Nanobody mutations against a dinitrogenase iron-molybdenum cofactor biosynthesis domain

The binder covered a surface of helices, strands and loops, with hydrophobic side chains flanked by aspartates, on a dinitrogenase iron-molybdenum cofactor biosynthesis domain-containing protein from Bacterioplanoides. Every structure and outcome here was computed, and none came from an assay.

Target sequence: MKIAVASLNGETVCGQPGRCRTFILFDTDGFEVLEQENIEFSEDYVLQGFDPEKSHPVDKMDVLIASAIGEGLVNQLQQRDVIAVATNVKDAAEAAQRFLDGDLPIKDAKKKKKK

Starting nanobody, the first lead: EVQLLESGGGLVQAGDSLRLSCAASGRTSRVYSMGWFRQAPGKEREFVAAILLLTGRTYYADSVKGRFTISRDNAKNTVYLQMNSLKPEDTAIYYCAAGRALRLKRLSRPEEYLYWGQGTQVTVSS

Modelled complex:
């Protein structure tokens, strides 16, 4: 299981993953974090407004975690078969491990629930 | 450490409906996906339907699309399979399965599921 956490500083969960280019990638066996890596997408790969027919590095992820996520980005990632979740948990490594444990507190996406 | 208990199987006539239930118990906090598989006599086990528990997104085998609906009740740790317009070829043992897959395309793969129920028989007479 591969978990991407939006982070500006490589330690804490941040918001606005649609405009963010910096993420922490957690590589896991589905139970424990095995490795982590700080990654930065090029400016051409900002998720907001990205071409839905073009491949994106996020396509390798199973889940994207941020402190807030808009409903539009949730739907966009869903089209790429990527789950998006928002949490008030601040520590990125804690958020990733708690997601694996099934006890990460999850916030609703901003705005309207759809389909 | 997850136990799955199917119910709702039975003998019906072609065109009838049945609703299967699968209740999950035990350490369900790490279960992210649940699905239904079926096995007819002399055939390989085949995928029927699955649901992502976090999002409610569903995935169906082509042979059941439009006739079957999978749904969830997360408060009860239960998934349902509503089977409408049943045909004799739907006759099989239906198995509930639970796993950790988060990708819709992987939900049809039996190796993505860690826990399996004992199965419930569905028989559709012509």
């Amino acid at each position: 299981m591969k978990i991407a956490v939006a982070s500006l500083n490589g330690e804490t969960v941040c918001g606005q993953p649609g405009r963010c280019r910096t993420f922490i990638l957690f590589d896991t066996d589905g139970f424990e974090v095995l490795e982590q890596e700080n990654i930065e997408f090029s400016e051409d790969y900002v998720l907001q407004g990205f071409d839905p027919e073009k491949s994106h590095p996020v396509d390798k992820m199973d889940v994207l975690i941020a402190s807030a996520i808009g409903e539009g980005l949730v739907n966009q990632l869903q089209q790429r078969d990527v789950i998006a979740v928002a949490t008030n948990v601040k520590d990125a490594a804690e958020a990733a491990q708690r997601f694996l444990d099934g006890d990460l507190p999850i916030k609703d996406a901003k705005k309207k629930k759809k389909k | 450490e997850v136990q799955l208990l199917e119910s709702g199987g039975g003998l019906v006539q072609a065109g009838d409906s049945l609703r299967l239930s699968c209740a999950a118990s035990g350490r369900t906090s790490r279960v992210y996906s649940m699905g239904w598989f079926r096995q007819a006599p002399g055939k390989e086990r085949e995928f029927v339907a699955a649901i992502l528990l976090l999002t409610g997104r569903t995935y169906y085998a082509d042979s059941v699309k439009g006739r079957f609906t999978i749904s969830r009740d997360n408060a009860k740790n239960t998934v349902y399979l509503q089977m409408n317009s049943l045909k004799p070829e739907d006759t099989a043992i239906y198995y509930c399965a639970a796993g950790r897959a988060l990708r819709l395309k992987r939900l049809s793969r039996p190796e993505e599921y860690l826990y399996w129920g004992q199965g419930t028989q569905v028989t559709v007479s012509s």

Numbering runs sequentially along each chain, without an antibody scheme. Mutated residues and CDR loops belong to the binder.

1. The first variant had asparagine in place of Arg30, a CDR1 residue salt-bridged to target Asp101. Its predicted binding was far weaker than the current lead's. No reliable complex emerged, leaving the cause uncertain.

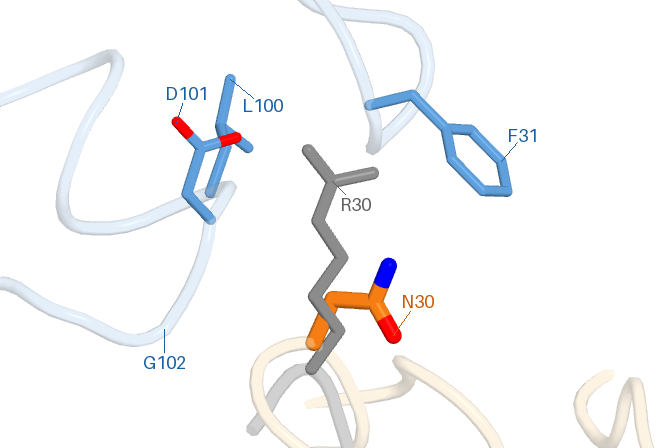
Asparagine (orange) in place of Arg30 (gray), with target Phe31, Leu100, Asp101 and Gly102 (blue). Dashes in these pictures mark polar contacts in a single prediction; a bond that most other predictions lack is treated as absent in the text.

2. Glutamates went in place of CDR3's Lys105, which grazed target Asp81, and Pro110, which had no lasting contact. The modelled variant engaged the target far less strongly than the lead and could not be placed reliably. Repulsion from Asp81 was plausible, although either mutation could have been responsible.

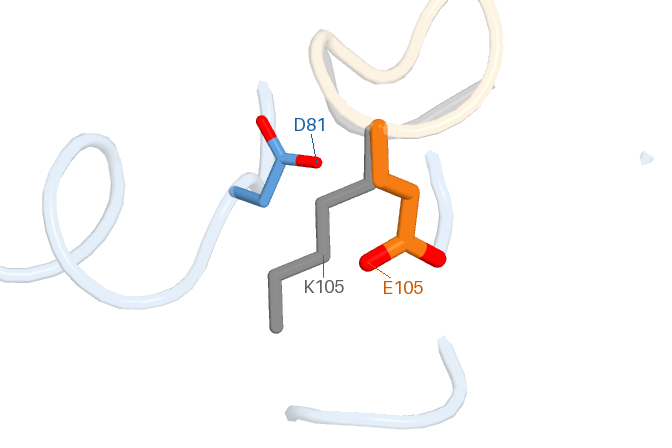
Glutamate in place of Lys105, with target Asp81.

3. This variant had isoleucine in place of Tyr32 (CDR1) and threonine in place of Leu114 (CDR3). The tyrosine lay against target Met1 and Phe99 and hydrogen-bonded to the backbone of Phe99 and Leu100; the leucine brushed target Phe31. Predicted affinity was lower than the lead's. Ile32 only skimmed Met1 and Thr114 had no stable contact, though binder Arg30 gained Phe31. The lost hydrogen bonds may have mattered.

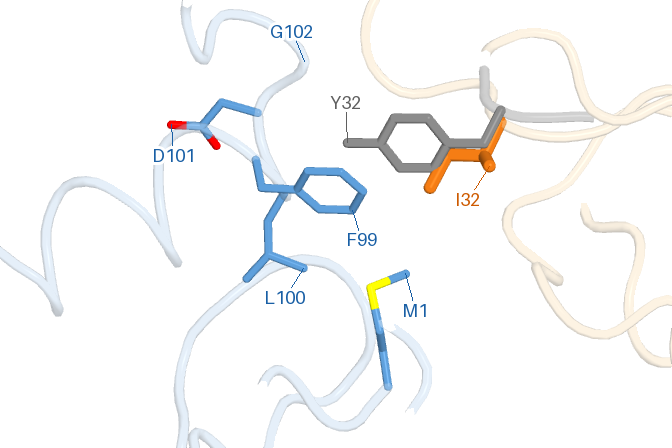
Isoleucine in place of Tyr32, with target Met1, Phe99 and Leu100.

4. Asparagine in place of the same Tyr32 came with phenylalanine in place of CDR2's Leu52, which grazed target Ile83. In silico, affinity declined sharply relative to the lead. No dependable structure resulted, and shortening one side chain could not be separated from enlarging the other.

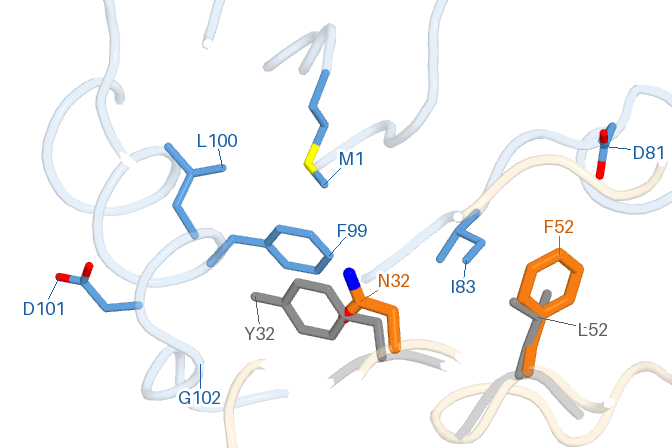
Asparagine in place of Tyr32 and phenylalanine in place of Leu52, with target Met1, Ile83 and Phe99.

5. Glutamate went in place of CDR2's Leu54, which rested against target Phe99. Computed binding was much weaker than the lead's, with no settled arrangement. Burying a charge against a hydrophobic ring was probably costly.

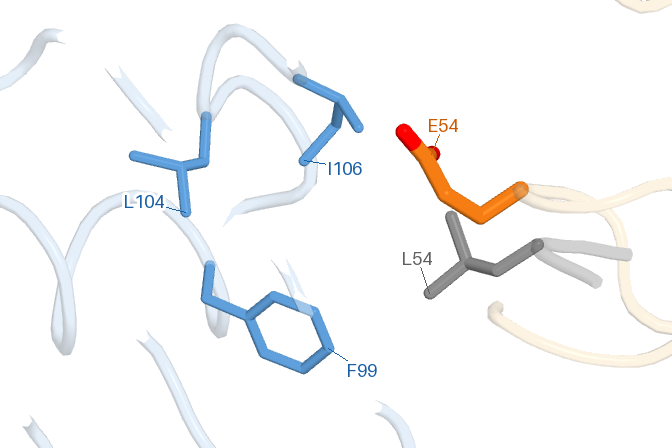
Glutamate in place of Leu54, with target Phe99, Leu104 and Ile106.

6. Arginine went in place of Tyr32, the residue beside target Met1, Phe99 and Leu100. The modelled variant engaged the target more strongly and became the current lead. Arg32 kept the packing and backbone hydrogen bond with Phe99, and binder Arg30 gained target Phe31, although binder Arg100 lost its bonds to the backbone of target Gly30 and Leu100. A long, positive hydrogen-bond donor may have suited this helix end, but the contacts alone did not explain the gain.

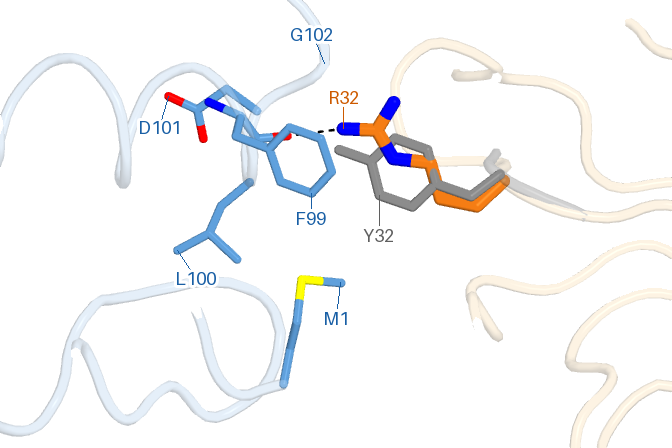
Arginine in place of Tyr32, with target Met1, Phe99 and Leu100.

7. Histidine went in place of CDR2's Arg57, which lay along target Gln78 and hydrogen-bonded to its backbone. Predicted affinity was far lower than the lead's. His57 still bonded to Gln78, but no longer to its backbone. Binder Arg32 moved from target Phe99 to Met1, Gly30 and Leu100, and binder Ser29 lost a bond to target Asp101. The shorter side chain may have unsettled the whole fit.

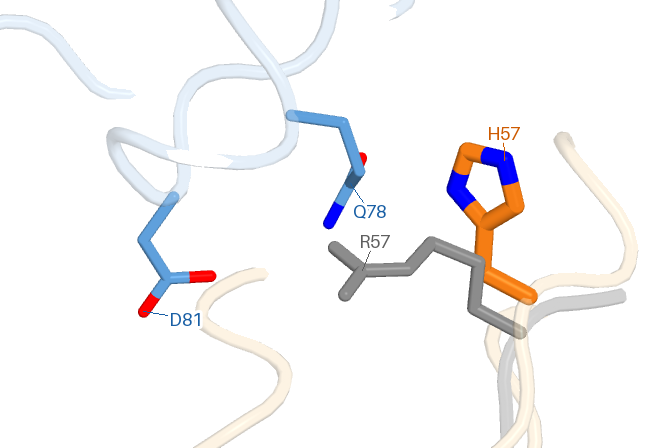
Histidine in place of Arg57, with target Gln78 and Asp81.

8. Lysine went in place of Arg30, which touched target Phe31 and paired with Asp101. In silico, affinity fell steeply relative to the lead. Lys30 stayed against Asp101 but lost both the salt bridge and Phe31, while binder Arg100 regained its bond to target Gly30. Positive charge alone was apparently insufficient.

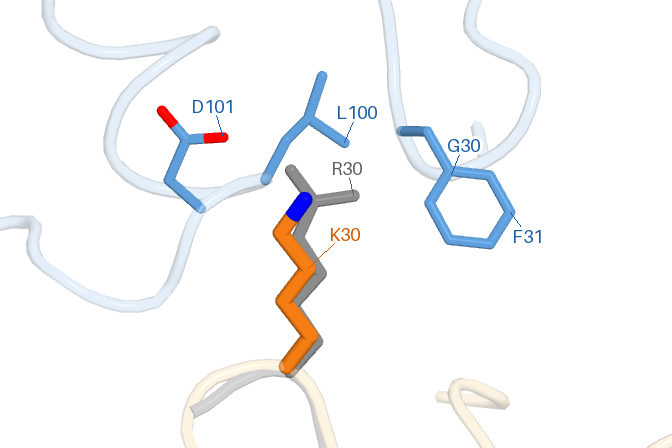
Lysine in place of Arg30, with target Phe31 and Asp101.

9. Lysine went in place of CDR3's Arg103, which bonded to the backbone of target Asp59, Lys60 and Met61, formed a salt bridge with Asp62 and touched Asp81. Predicted binding was stronger, and this variant became the current lead. Lys103 bonded to the backbone of Asp59, Met61 and Asp81 and lay against Asp62 and Asp81. Although the salt bridge was gone, its compact ammonium group perhaps fitted the surrounding carbonyls better.

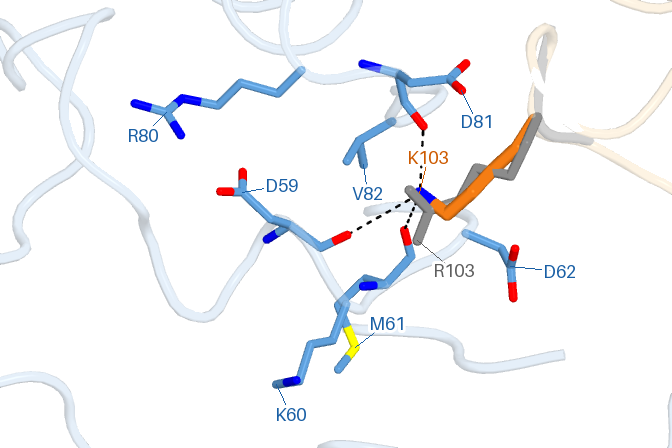
Lysine in place of Arg103, with target Asp59, Met61, Asp62 and Asp81.

10. CDR3 received alanine in place of Arg100, which bonded to target Gly30's backbone and touched Phe31, and isoleucine in place of Leu102, which nestled among target Met1, Asp62, Ile83 and Phe99. The modelled variant engaged the target less strongly than the lead. Ala100 merely brushed Met1, and both Ile102 and binder Arg32 lost Phe99. A new salt bridge from binder Arg30 to target Glu32 apparently did not compensate, though neither mutation could be singled out.

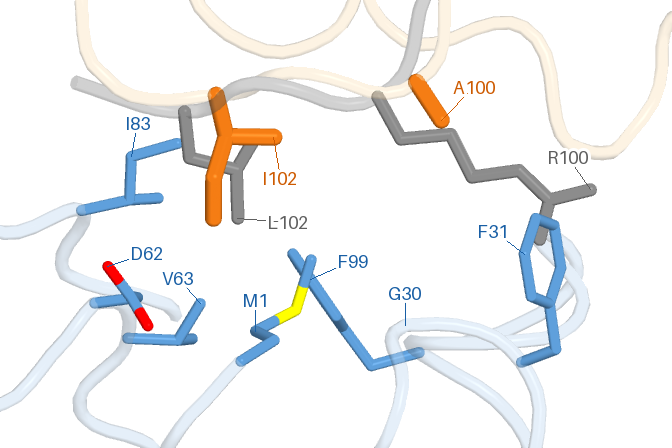
Alanine in place of Arg100 and isoleucine in place of Leu102, with target Met1, Phe31, Ile83 and Phe99.

11. Tryptophan went in place of Leu102, in that same largely hydrophobic hollow. Predicted affinity was far lower than the lead's, and no credible complex formed. The indole ring was probably too large.

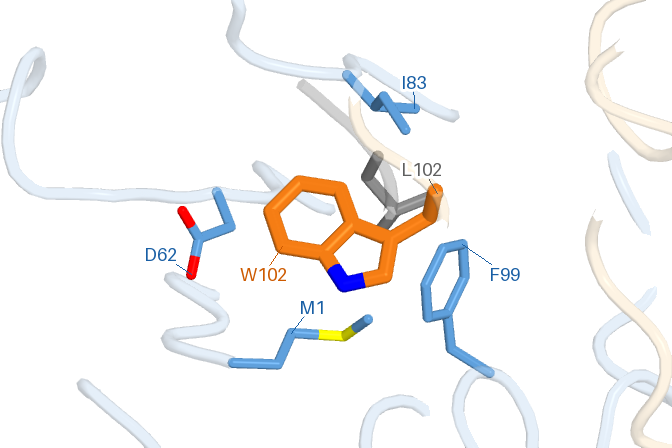
Tryptophan in place of Leu102, with target Met1, Asp62, Ile83 and Phe99.

12. Isoleucine went in place of Arg30, the partner of target Phe31 and Asp101. In silico, affinity was about on par with the lead, which was retained. Ile30 lightly touched target Phe31, Leu100 and Asp101, and binder Arg100 bonded to Leu100's backbone. The salt bridge thus seemed dispensable, and the contacts did not explain why isoleucine fared better than lysine or asparagine.

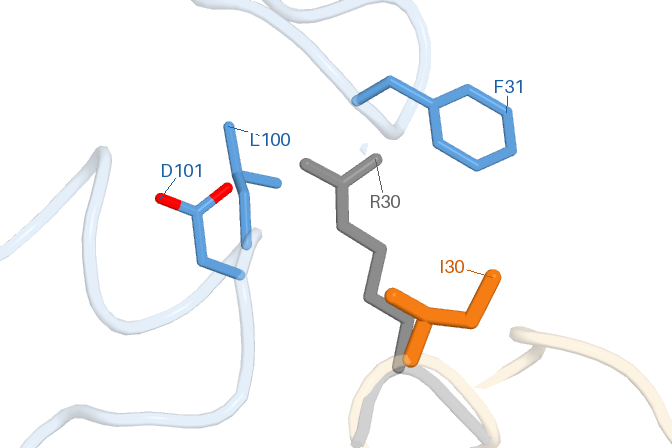
Isoleucine in place of Arg30, with target Phe31, Leu100 and Asp101.

13. Tyrosine went in place of Arg57, which held target Gln78's backbone. Computed binding was far weaker than the lead's, with no trustworthy placement. Like histidine, the rigid ring probably could not reproduce arginine's reach and charge.

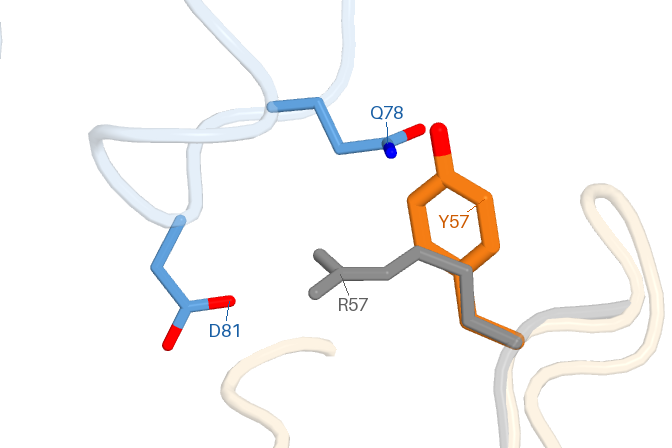
Tyrosine in place of Arg57, overlaid on the earlier design's pose, with target Gln78 and Asp81.

14. Tyrosine went in place of Arg100, beside target Gly30 and Phe31. The modelled variant engaged the target less strongly than the lead. Tyr100 kept Phe31 but lost the backbone bond to Gly30, suggesting that packing alone could not replace arginine's polar tip.

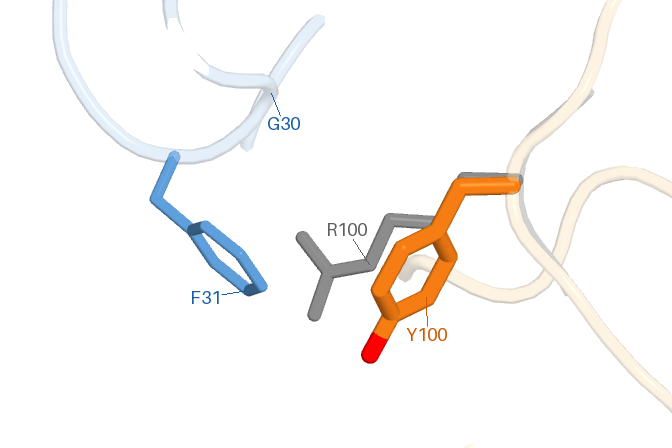
Tyrosine in place of Arg100, with target Gly30 and Phe31.

15. CDR3 received isoleucine in place of Leu104 and serine in place of Lys105, both of which bonded to target Asp81 through their backbones. Predicted affinity was higher, and this variant became the current lead. The backbone bonds persisted, and the Ser105 hydroxyl also bonded to Asp81. That may have helped, but isoleucine's share was unknown.

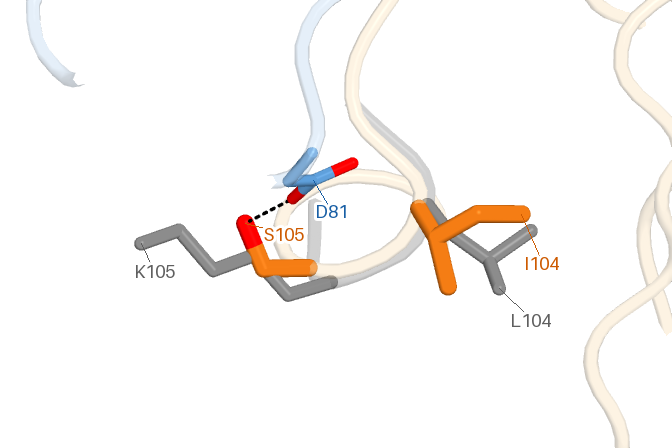
Isoleucine in place of Leu104 and serine in place of Lys105, with target Asp81.

16. Tyrosine in place of Arg57, at target Gln78, came with arginine in place of Lys103, among target Asp59, Met61, Asp62 and Asp81. In silico, affinity declined greatly relative to the lead. The binder shifted: Tyr57 moved to target Val74, Ile83 and Ala84, and binder Arg32 left target Phe99, although Arg103 formed salt bridges with Asp62 and Asp81. Each residue had fared worse separately, so both may have contributed.

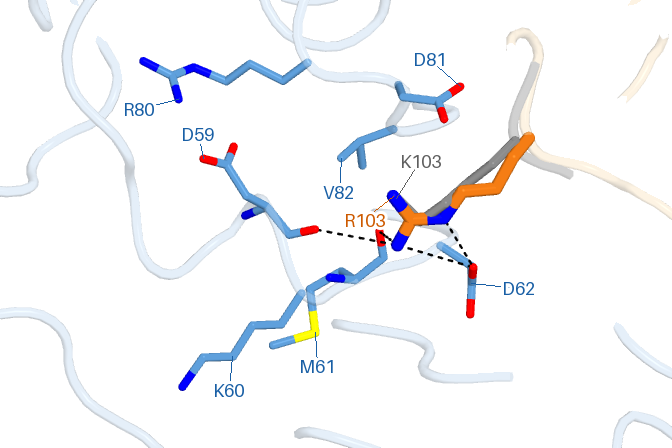
Arginine in place of Lys103, with target Asp59, Met61, Asp62 and Asp81.

17. Asparagine went in place of Lys103, which bonded to the backbone of target Asp59, Met61 and Asp81. Predicted binding was far weaker than the lead's, and no reliable structure emerged. A short, neutral side chain probably could not satisfy this acidic pocket.

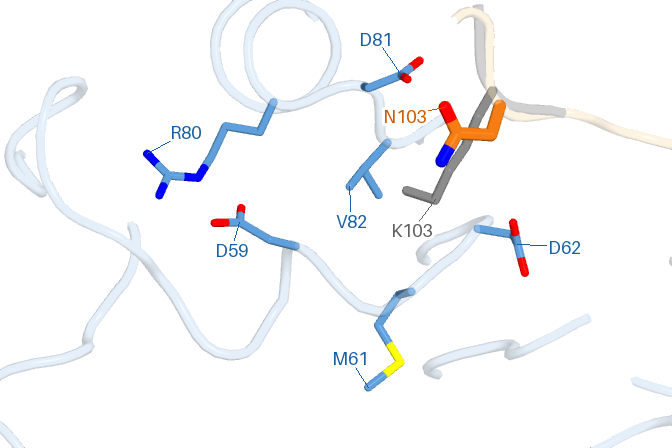
Asparagine in place of Lys103, overlaid on the earlier design's pose, with target Asp59, Met61, Asp62 and Asp81.

The best design was variant 15, carrying Arg32, Lys103, Ile104 and Ser105. Its interface was confidently modelled, and its predicted binding was far stronger than the starting nanobody's.

Final sequence: EVQLLESGGGLVQAGDSLRLSCAASGRTSRVRSMGWFRQAPGKEREFVAAILLLTGRTYYADSVKGRFTISRDNAKNTVYLQMNSLKPEDTAIYYCAAGRALKISRLSRPEEYLYWGQGTQVTVSS

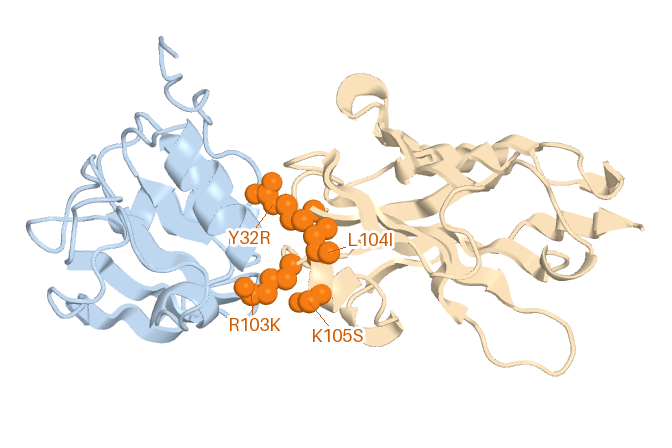
The final complex, with the target pale blue, the binder pale orange and the mutated side chains as orange spheres.

The predictions favored leucines at binder positions 54 and 102, covering target Ile83 and Phe99. Around them, they favored long, positive hydrogen-bond donors: Arg32 at target Phe99, Arg57 at Gln78, Arg100 beside Gly30 and Phe31, and Lys103 in the acidic pocket. Binder Ile104 and Ser105, tested only together, held target Asp81, while binder position 30 accepted arginine or isoleucine. The predictions disfavored charge at binder position 54, great bulk at 102, rings at 57, tyrosine at 100, asparagine at 103, lysine or asparagine at 30, and the paired glutamates at 105 and 110.